# Fitting a minibinder to a DUF5063 protein

The binder covers a mostly helical surface on a DUF5063 domain-containing protein from Gammaproteobacteria. One part of this surface offers leucines and aromatic rings, while the neighbouring part is rich in aspartates and histidines.

Target sequence: MSRKKPTRRRVRYQDPLETRFSGAVTDFCRLVEEYESFGNDGKAWLHRVGSIMQTLEQQIQPLMPYGTAEAEYSMLQDLEGRFALYQRLKSFLGPFDDYWSEGDLEAGDGLKTGSLADDITDVYFDLKRGLNLYREGPGQEASALSLWVFSYRIHWEQHLRDATKQLFEFRIAS

Starting binder, 71 residues: MITVRFRGREYEVELEDEMVVELRRIDGTLYVIIAVDRELVPIVLSDLEDYEVVEAVEMRDRTLARLRRKA

Backbone model:
């Protein structure tokens, strides 16, 4: 029996879901980096942030099976930047920053306080690290995806969900 | 540069004149948490006698503090 082996040809497909997610990450990171362009209009900025955060939550979900359990990630990374951005966003947001929410009954929490500057800062740095890796080019996109998924599970998921819930309620309450 | 003993090993920790670190309270004692050689090495804050805490922020996941070497 004679079979002709096909020539090995690797065509790298960009997954449309991955491409959409990286685009949303790009938009989010730019919006955060350029917060000063909104002047004193923290409400308009938060409206845009909330919209992108909803998109991020929706778009990360189908990517979750592709992340590995291990990624090069540490919460001790970027501490100077996290400290500085938090303080800048807290000042920029002023009275819009702090919020109260009911705790998770499964965790036994009561009322808890949150900070949009806190949530946005930590989502930003976790996503930006993956974005920088993604932009290094071919061969790094899988590593970026694994970093995003791993850090989602252990860190930015809760920040994203809490911020998104607060920003939805912010729009409703006016 | 200081030498810190942790879990029976010695680490040489390079400390800047001014830096942002994580503070963590464990059993009533405050520690500075530093990444050294891919490990998280705790240093008792009060053992850093040459440093003062300039500012600290309580974030949800942790306390971050700016330390500055005393003049």
């Amino acid at each position: 029996m004679s079979r002709k082996k096909p020539t090995r040809r690797r065509v790298r497909y960009q997954d449309p879901l991955e491409t959409r997610f990286s685009g949303a990450v790009t938009d989010f990171c730019r919006l955060v980096e350029e917060y000063e362009s909104f002047g004193n209009d923290g409400k308009a900025w938060l409206h845009r942030v909330g919209s992108i955060m909803q998109t991020l939550e929706q778009q990360i979900q189908p990517l979750m099976p592709y992340g590995t359990a291990e990624a090069e990630y540490s919460m001790l990374q970027d501490l100077e930047g996290r400290f500085a951005l938090y303080q800048r966003l807290k000042s920029f947001l002023g009275p819009f920053d702090d919020y109260w929410s009911e705790g998770d009954l499964e965790a036994g929490d009561g009322l808890k306080t949150g900070s949009l500057a806190d949530d946005i800062t930590d989502v930003y740095f976790d996503l930006k690290r993956g974005l920088n890796l993604y932009r290094e080019g071919p061969g790094q996109e899988a590593s970026a995806l694994s970093l995003w998924v791993f850090s989602y599970r252990i860190h930015w998921e809760q920040h994203l969900r809490d911020a998104t819930k607060q920003l939805f309620e912010f729009r409703i309450a006016s | 540069m200081i030498t810190v003993r942790f879990r029976g090993r010695e680490y040489e920790v390079e400390l800047e004149d001014e830096m942002v670190v994580e503070l963590r309270r464990i059993d009533g004692t405050l520690y500075v948490i530093i990444a050294v050689d891919r490990e998280l090495v705790p240093i008792v804050l009060s053992d850093l006698e040459d440093y003062e805490v300039v500012e600290a922020v309580e974030m949800r996941d942790r306390t971050l503090a700016r330390l500055r070497r005393k003049a």

The binder's strands lie across target L76, L79, F83 and Y86. Its loop at positions 59 to 62 reaches the polar part, including target D118, D119, D122, H155, H159 and D162.

All structures and binding outcomes here are computed predictions, and none comes from an experiment. Each step edits the best binder so far, called the parent, and is judged against it.

## Step 1

Q: What does A35->E/R66->K do to the starting binder?

A: Predicted binding is stronger, and both edits carry forward. Binder A35 only grazes target L76, whereas the longer glutamate rests against it and hydrogen-bonds to target S74. Binder K66 keeps the arginine's contact with target F83 but loses its salt bridge to E80. The gain at 35 may outweigh that loss, though neither edit is tested alone.

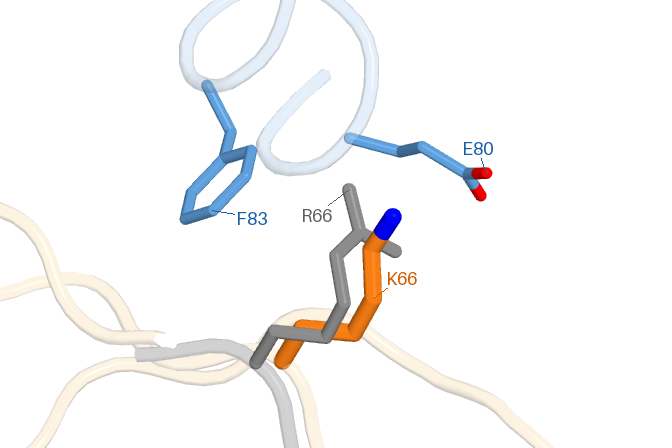
Binder R66->K beside target E80 and F83, with the old side chain gray, the new one orange and target residues blue. Only one of the repeated predictions is pictured each time, with dashes for its possible hydrogen bonds; a bond that most other predictions lack is treated as absent in the text.

## Step 2

Q: How does the new parent respond to M59->R/L64->V?

A: The modelled interface deteriorates sharply, and the variant cannot be placed reliably. In the parent, loop residue M59 lies against target Y86 and D118, and strand residue L64 covers target L79 and F83. Arginine brings charge into a packing site and valine shortens the reach, so either could spoil the fit.

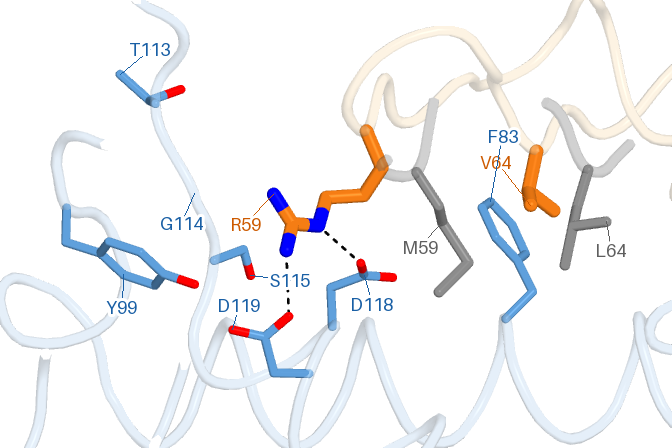
Binder M59->R/L64->V, with target residues including F83, D118 and D119.

## Step 3

Q: What happens with E55->D/D61->K, which alters two acidic residues?

A: Predicted binding is far weaker, with no dependable bound arrangement. The parent's E55 leans on target F83 and hydrogen-bonds to Q87, while its D61 hydrogen-bonds to target H155 and H159. Aspartate may be too short at 55, and lysine cannot accept hydrogen bonds from histidines as a carboxylate can.

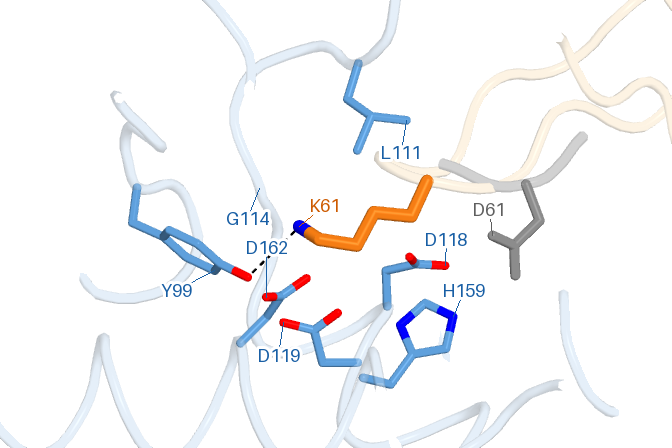
Binder D61->K, with target residues including D118, D119, H159 and D162.

## Step 4

Q: How does L40->R/R60->E/R62->S fare?

A: The combination is predicted to be severely damaging, leaving the binder's position uncertain. In the parent, L40 contacts target L76, R60 forms salt bridges with target D119 and D162, and R62 hydrogen-bonds to the backbone of target M75. Repulsion between glutamate at 60 and those aspartates is a plausible cause, although the other edits may contribute.

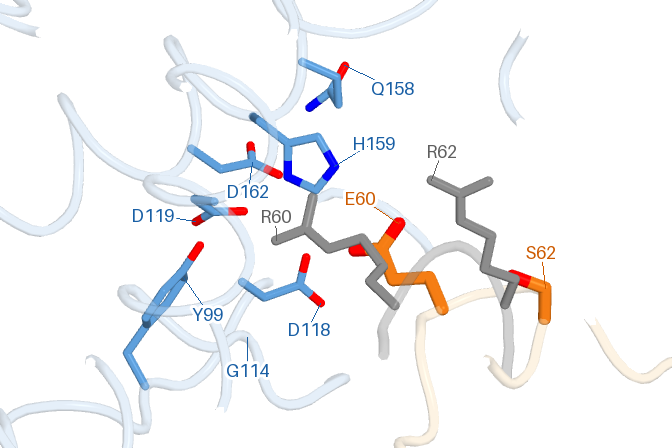
Binder R60->E/R62->S overlaid on the parent's pose, with target D118, D119, H159 and D162.

## Step 5

Q: What follows from D61->L/L64->Q?

A: Predicted binding is much weaker, and no trustworthy complex emerges. Leucine at 61 has no side-chain group to continue the hydrogen bonds with target H155 and H159. Glutamine at 64 offers a polar amide to the hydrophobic target L79 and F83. Both sites probably receive the wrong chemistry.

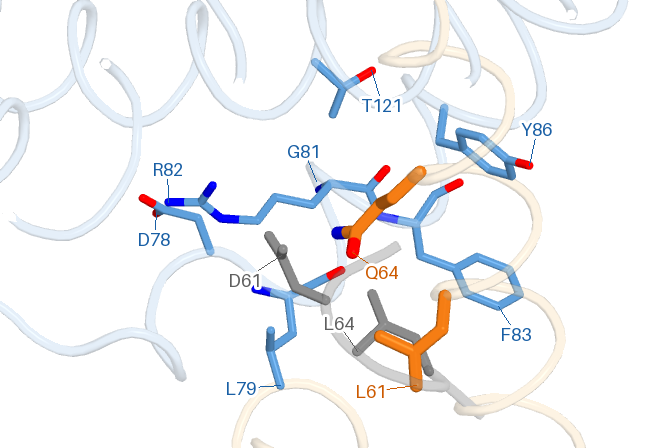
Binder D61->L/L64->Q overlaid on the parent's pose, with target L79, R82, F83 and Y86.

## Step 6

Q: What is the effect of V20->R/R38->K/R62->E?

A: The modelled interface deteriorates greatly, with no clear docking position. The parent's V20 nestles against target L79, E80 and F83, where a long, charged arginine may fit poorly. Glutamate at 62 reverses the charge of the residue contacting target M75. The edit at 38 looks mildest, since lysine could in principle keep the salt bridge to target E72.

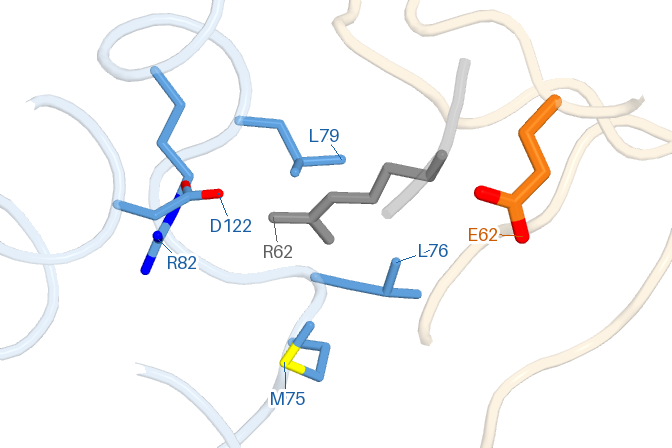
Binder R62->E overlaid on the parent's pose, with target M75, R82 and D122.

## Step 7

Q: How do the strand edits V20->I/E35->D/E55->R compare with the parent?

A: Predicted binding is weaker. Binder I20 meets the same target residues as valine, and R55 still contacts target F83 and hydrogen-bonds to Q87. The visible loss is at 35, where the shorter aspartate gives up the hydrogen bond to target S74 and only skims L76. That loss may matter, as may the charge reversal at 55.

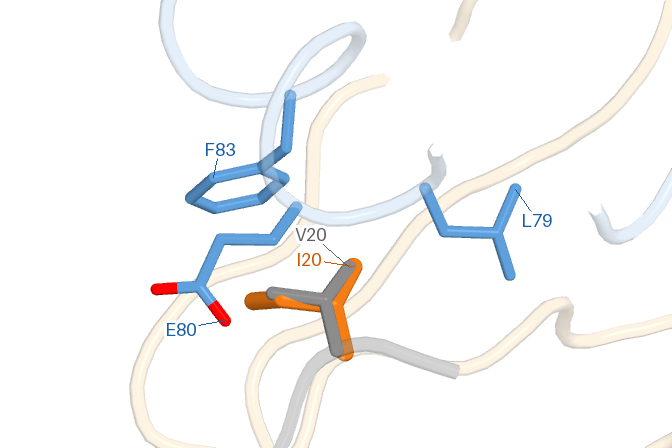
Binder V20->I beside target L79, E80 and F83.

## Step 8

Q: What does I33->V/E58->W change?

A: The pair is predicted to be damaging. Both before and after, binder position 33 merely brushes target L76 and position 58 does the same to target Y86, so even the large tryptophan gains no real packing. These contacts do not explain the decline.

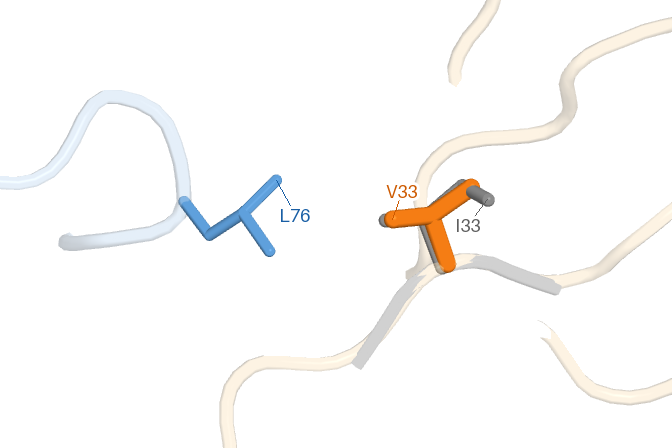
Binder I33->V beside target L76.

## Step 9

Q: How does V20->I/M59->L/R62->K turn out, with each residue staying in its chemical class?

A: Predicted binding is far weaker, and the binder has no reliable placement. Isoleucine enlarges the residue facing target L79, E80 and F83. Branched leucine may not follow methionine's path along target Y86 and D118, and lysine may not reproduce arginine's hydrogen bond to target M75. Shape seems to matter beyond class, though no single edit can be blamed.

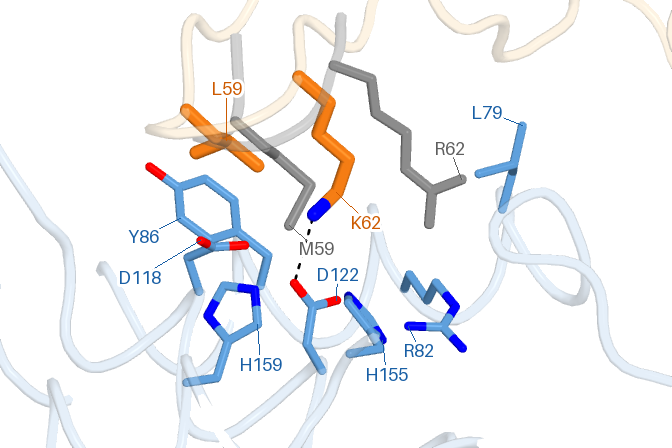
Binder M59->L/R62->K, with target residues including R82, Y86, D118 and D122.

## Step 10

Q: What comes of I34->V/L40->F/L64->H?

A: The modelled interface deteriorates badly, leaving the bound geometry unresolved. The parent's I34 hardly reaches target L76, while its L40 sits against that residue and its L64 against target L79 and F83. Rigid rings replace both leucines, and the polar histidine may be particularly ill suited to its hydrophobic neighbours.

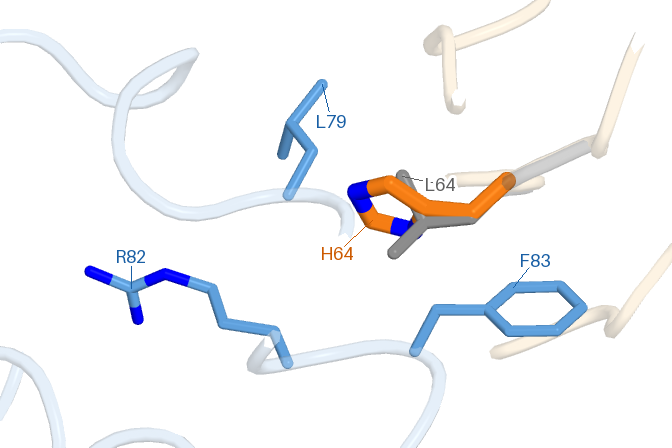
Binder L64->H overlaid on the parent's pose, with target L79, R82 and F83.

## Step 11

Q: What happens when the loop receives D61->S/R62->E?

A: These edits are predicted to be highly damaging. Binder S61 loses the hydrogen bonds to target H155 and H159 and makes no lasting contact. Binder E62 gains a salt bridge to target R82, but leaves M75 and lies near the like-charged D122. Binder L64 also loses its contact with target L79. The new salt bridge apparently cannot repay these losses.

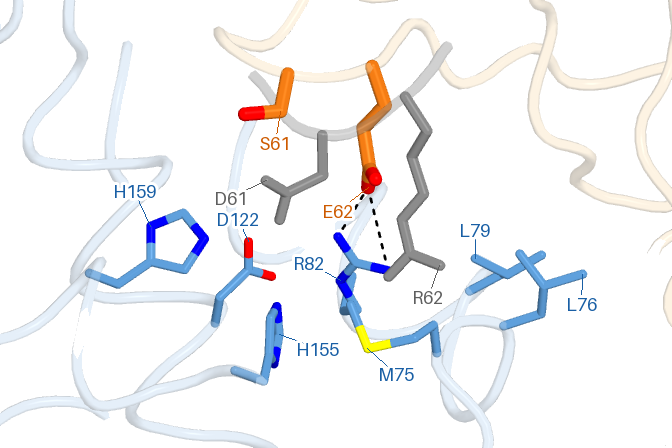
Binder D61->S/R62->E, with target M75, R82, D122, H155 and H159.

## Step 12

Q: How does the parent respond to E22->M/I34->V/R60->K?

A: The modelled interface improves, and this variant becomes the parent. Binder M22 contacts target L76 as glutamate did, but is a more hydrophobic partner, while V34 stays marginal. Binder K60 keeps the backbone hydrogen bond to target D118, the packing against H159 and the salt bridge to D162, but drops the links to Y99 and D119.

Elsewhere, binder I33 settles against target L76, binder R62 hydrogen-bonds to target H155, and binder L64 reaches target R82, although binder E35 loses its bond to target S74. The benefit may come from this broader adjustment and cannot be assigned to one edit.

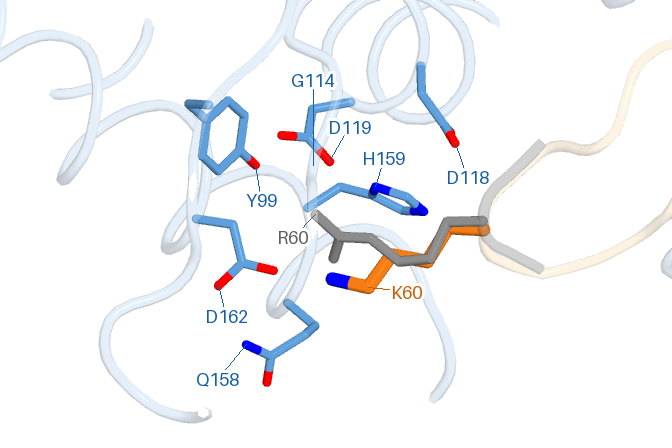
Binder R60->K, with target Y99, D118, D119, H159 and D162.

## Step 13

Q: What do the adjacent edits L64->I/A65->E do?

A: Predicted binding is much weaker, and no convincing complex forms. The parent's L64 now spans target L79, R82 and F83, while its A65 lightly touches F83. Isoleucine branches closer to the backbone and may fill that space differently, or the larger, charged glutamate may be the problem.

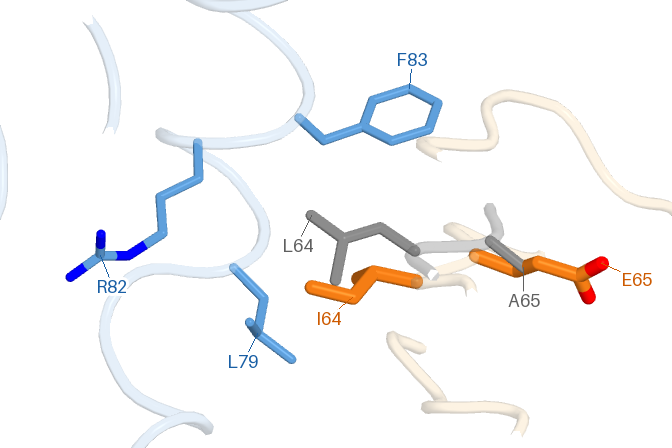
Binder L64->I/A65->E overlaid on the parent's pose, with target L79, R82 and F83.

## Step 14

Q: How does M19->Q/L40->E/A71->Q fare?

A: The set is predicted to be advantageous, and all three edits carry forward. Binder E40 lies against target L76 as leucine did, presumably through its methylene groups. Position 19 still only grazes target E80, and terminal position 71 has no persistent target contact. The contacts offer no clear reason for the gain.

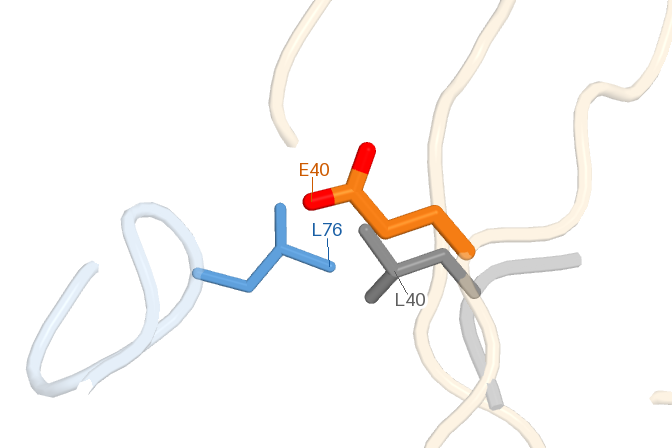
Binder L40->E beside target L76.

## Step 15

Q: What is the effect of A65->D/K66->M?

A: The modelled interface deteriorates steeply, and the binder cannot be positioned with confidence. The parent's A65 has no stable target contact, while its K66 rests on target F83. Both edits make the binder more negative, which may be unfavourable near an acidic surface, and aspartate may also unsettle the strand.

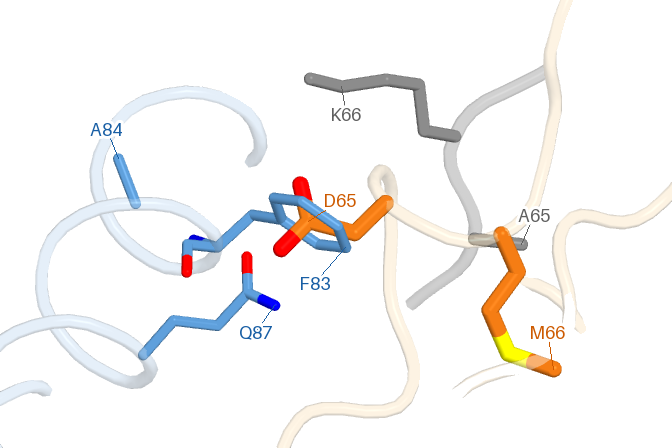
Binder A65->D/K66->M overlaid on the parent's pose, with target F83, A84 and Q87.

## The resulting design

The best design comes from step 14 and combines the edits of steps 1, 12 and 14. Its predicted binding is far stronger than the starting binder's, and its interface is modelled with confidence.

Final binder: MITVRFRGREYEVELEDEQVVMLRRIDGTLYVIVEVDREEVPIVLSDLEDYEVVEAVEMKDRTLAKLRRKQ

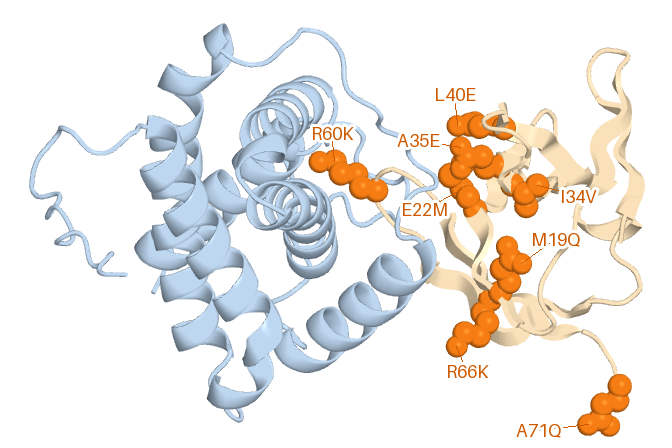
The final complex, with the target pale blue, the binder pale orange and side chains that differ from the start as orange spheres.

## What this target wants

The predictions favor hydrophobic side chains over target L79, F83 and Y86, supplied by binder V20, V57, M59 and L64. Long polar residues, binder E55 and K66, also lean on F83, with E55 hydrogen-bonding to target Q87. Around target L76, binder M22, I33 and E40 provide packing, so a charged residue can be accommodated there.

In the binder loop, the favored pattern is a positive residue at 60 for target D162, aspartate at 61 for target H155 and H159, and arginine at 62, which in the final model bonds to target M75, D122 and H155.

Because the edits come in groups, individual rules remain inferences. Still, every variant that alters binder 59, 61, 62 or 64 has far weaker predicted binding, even with similar replacements. The predictions favor preserving those four residues and avoiding both charge reversals in this loop and acidic residues at 65.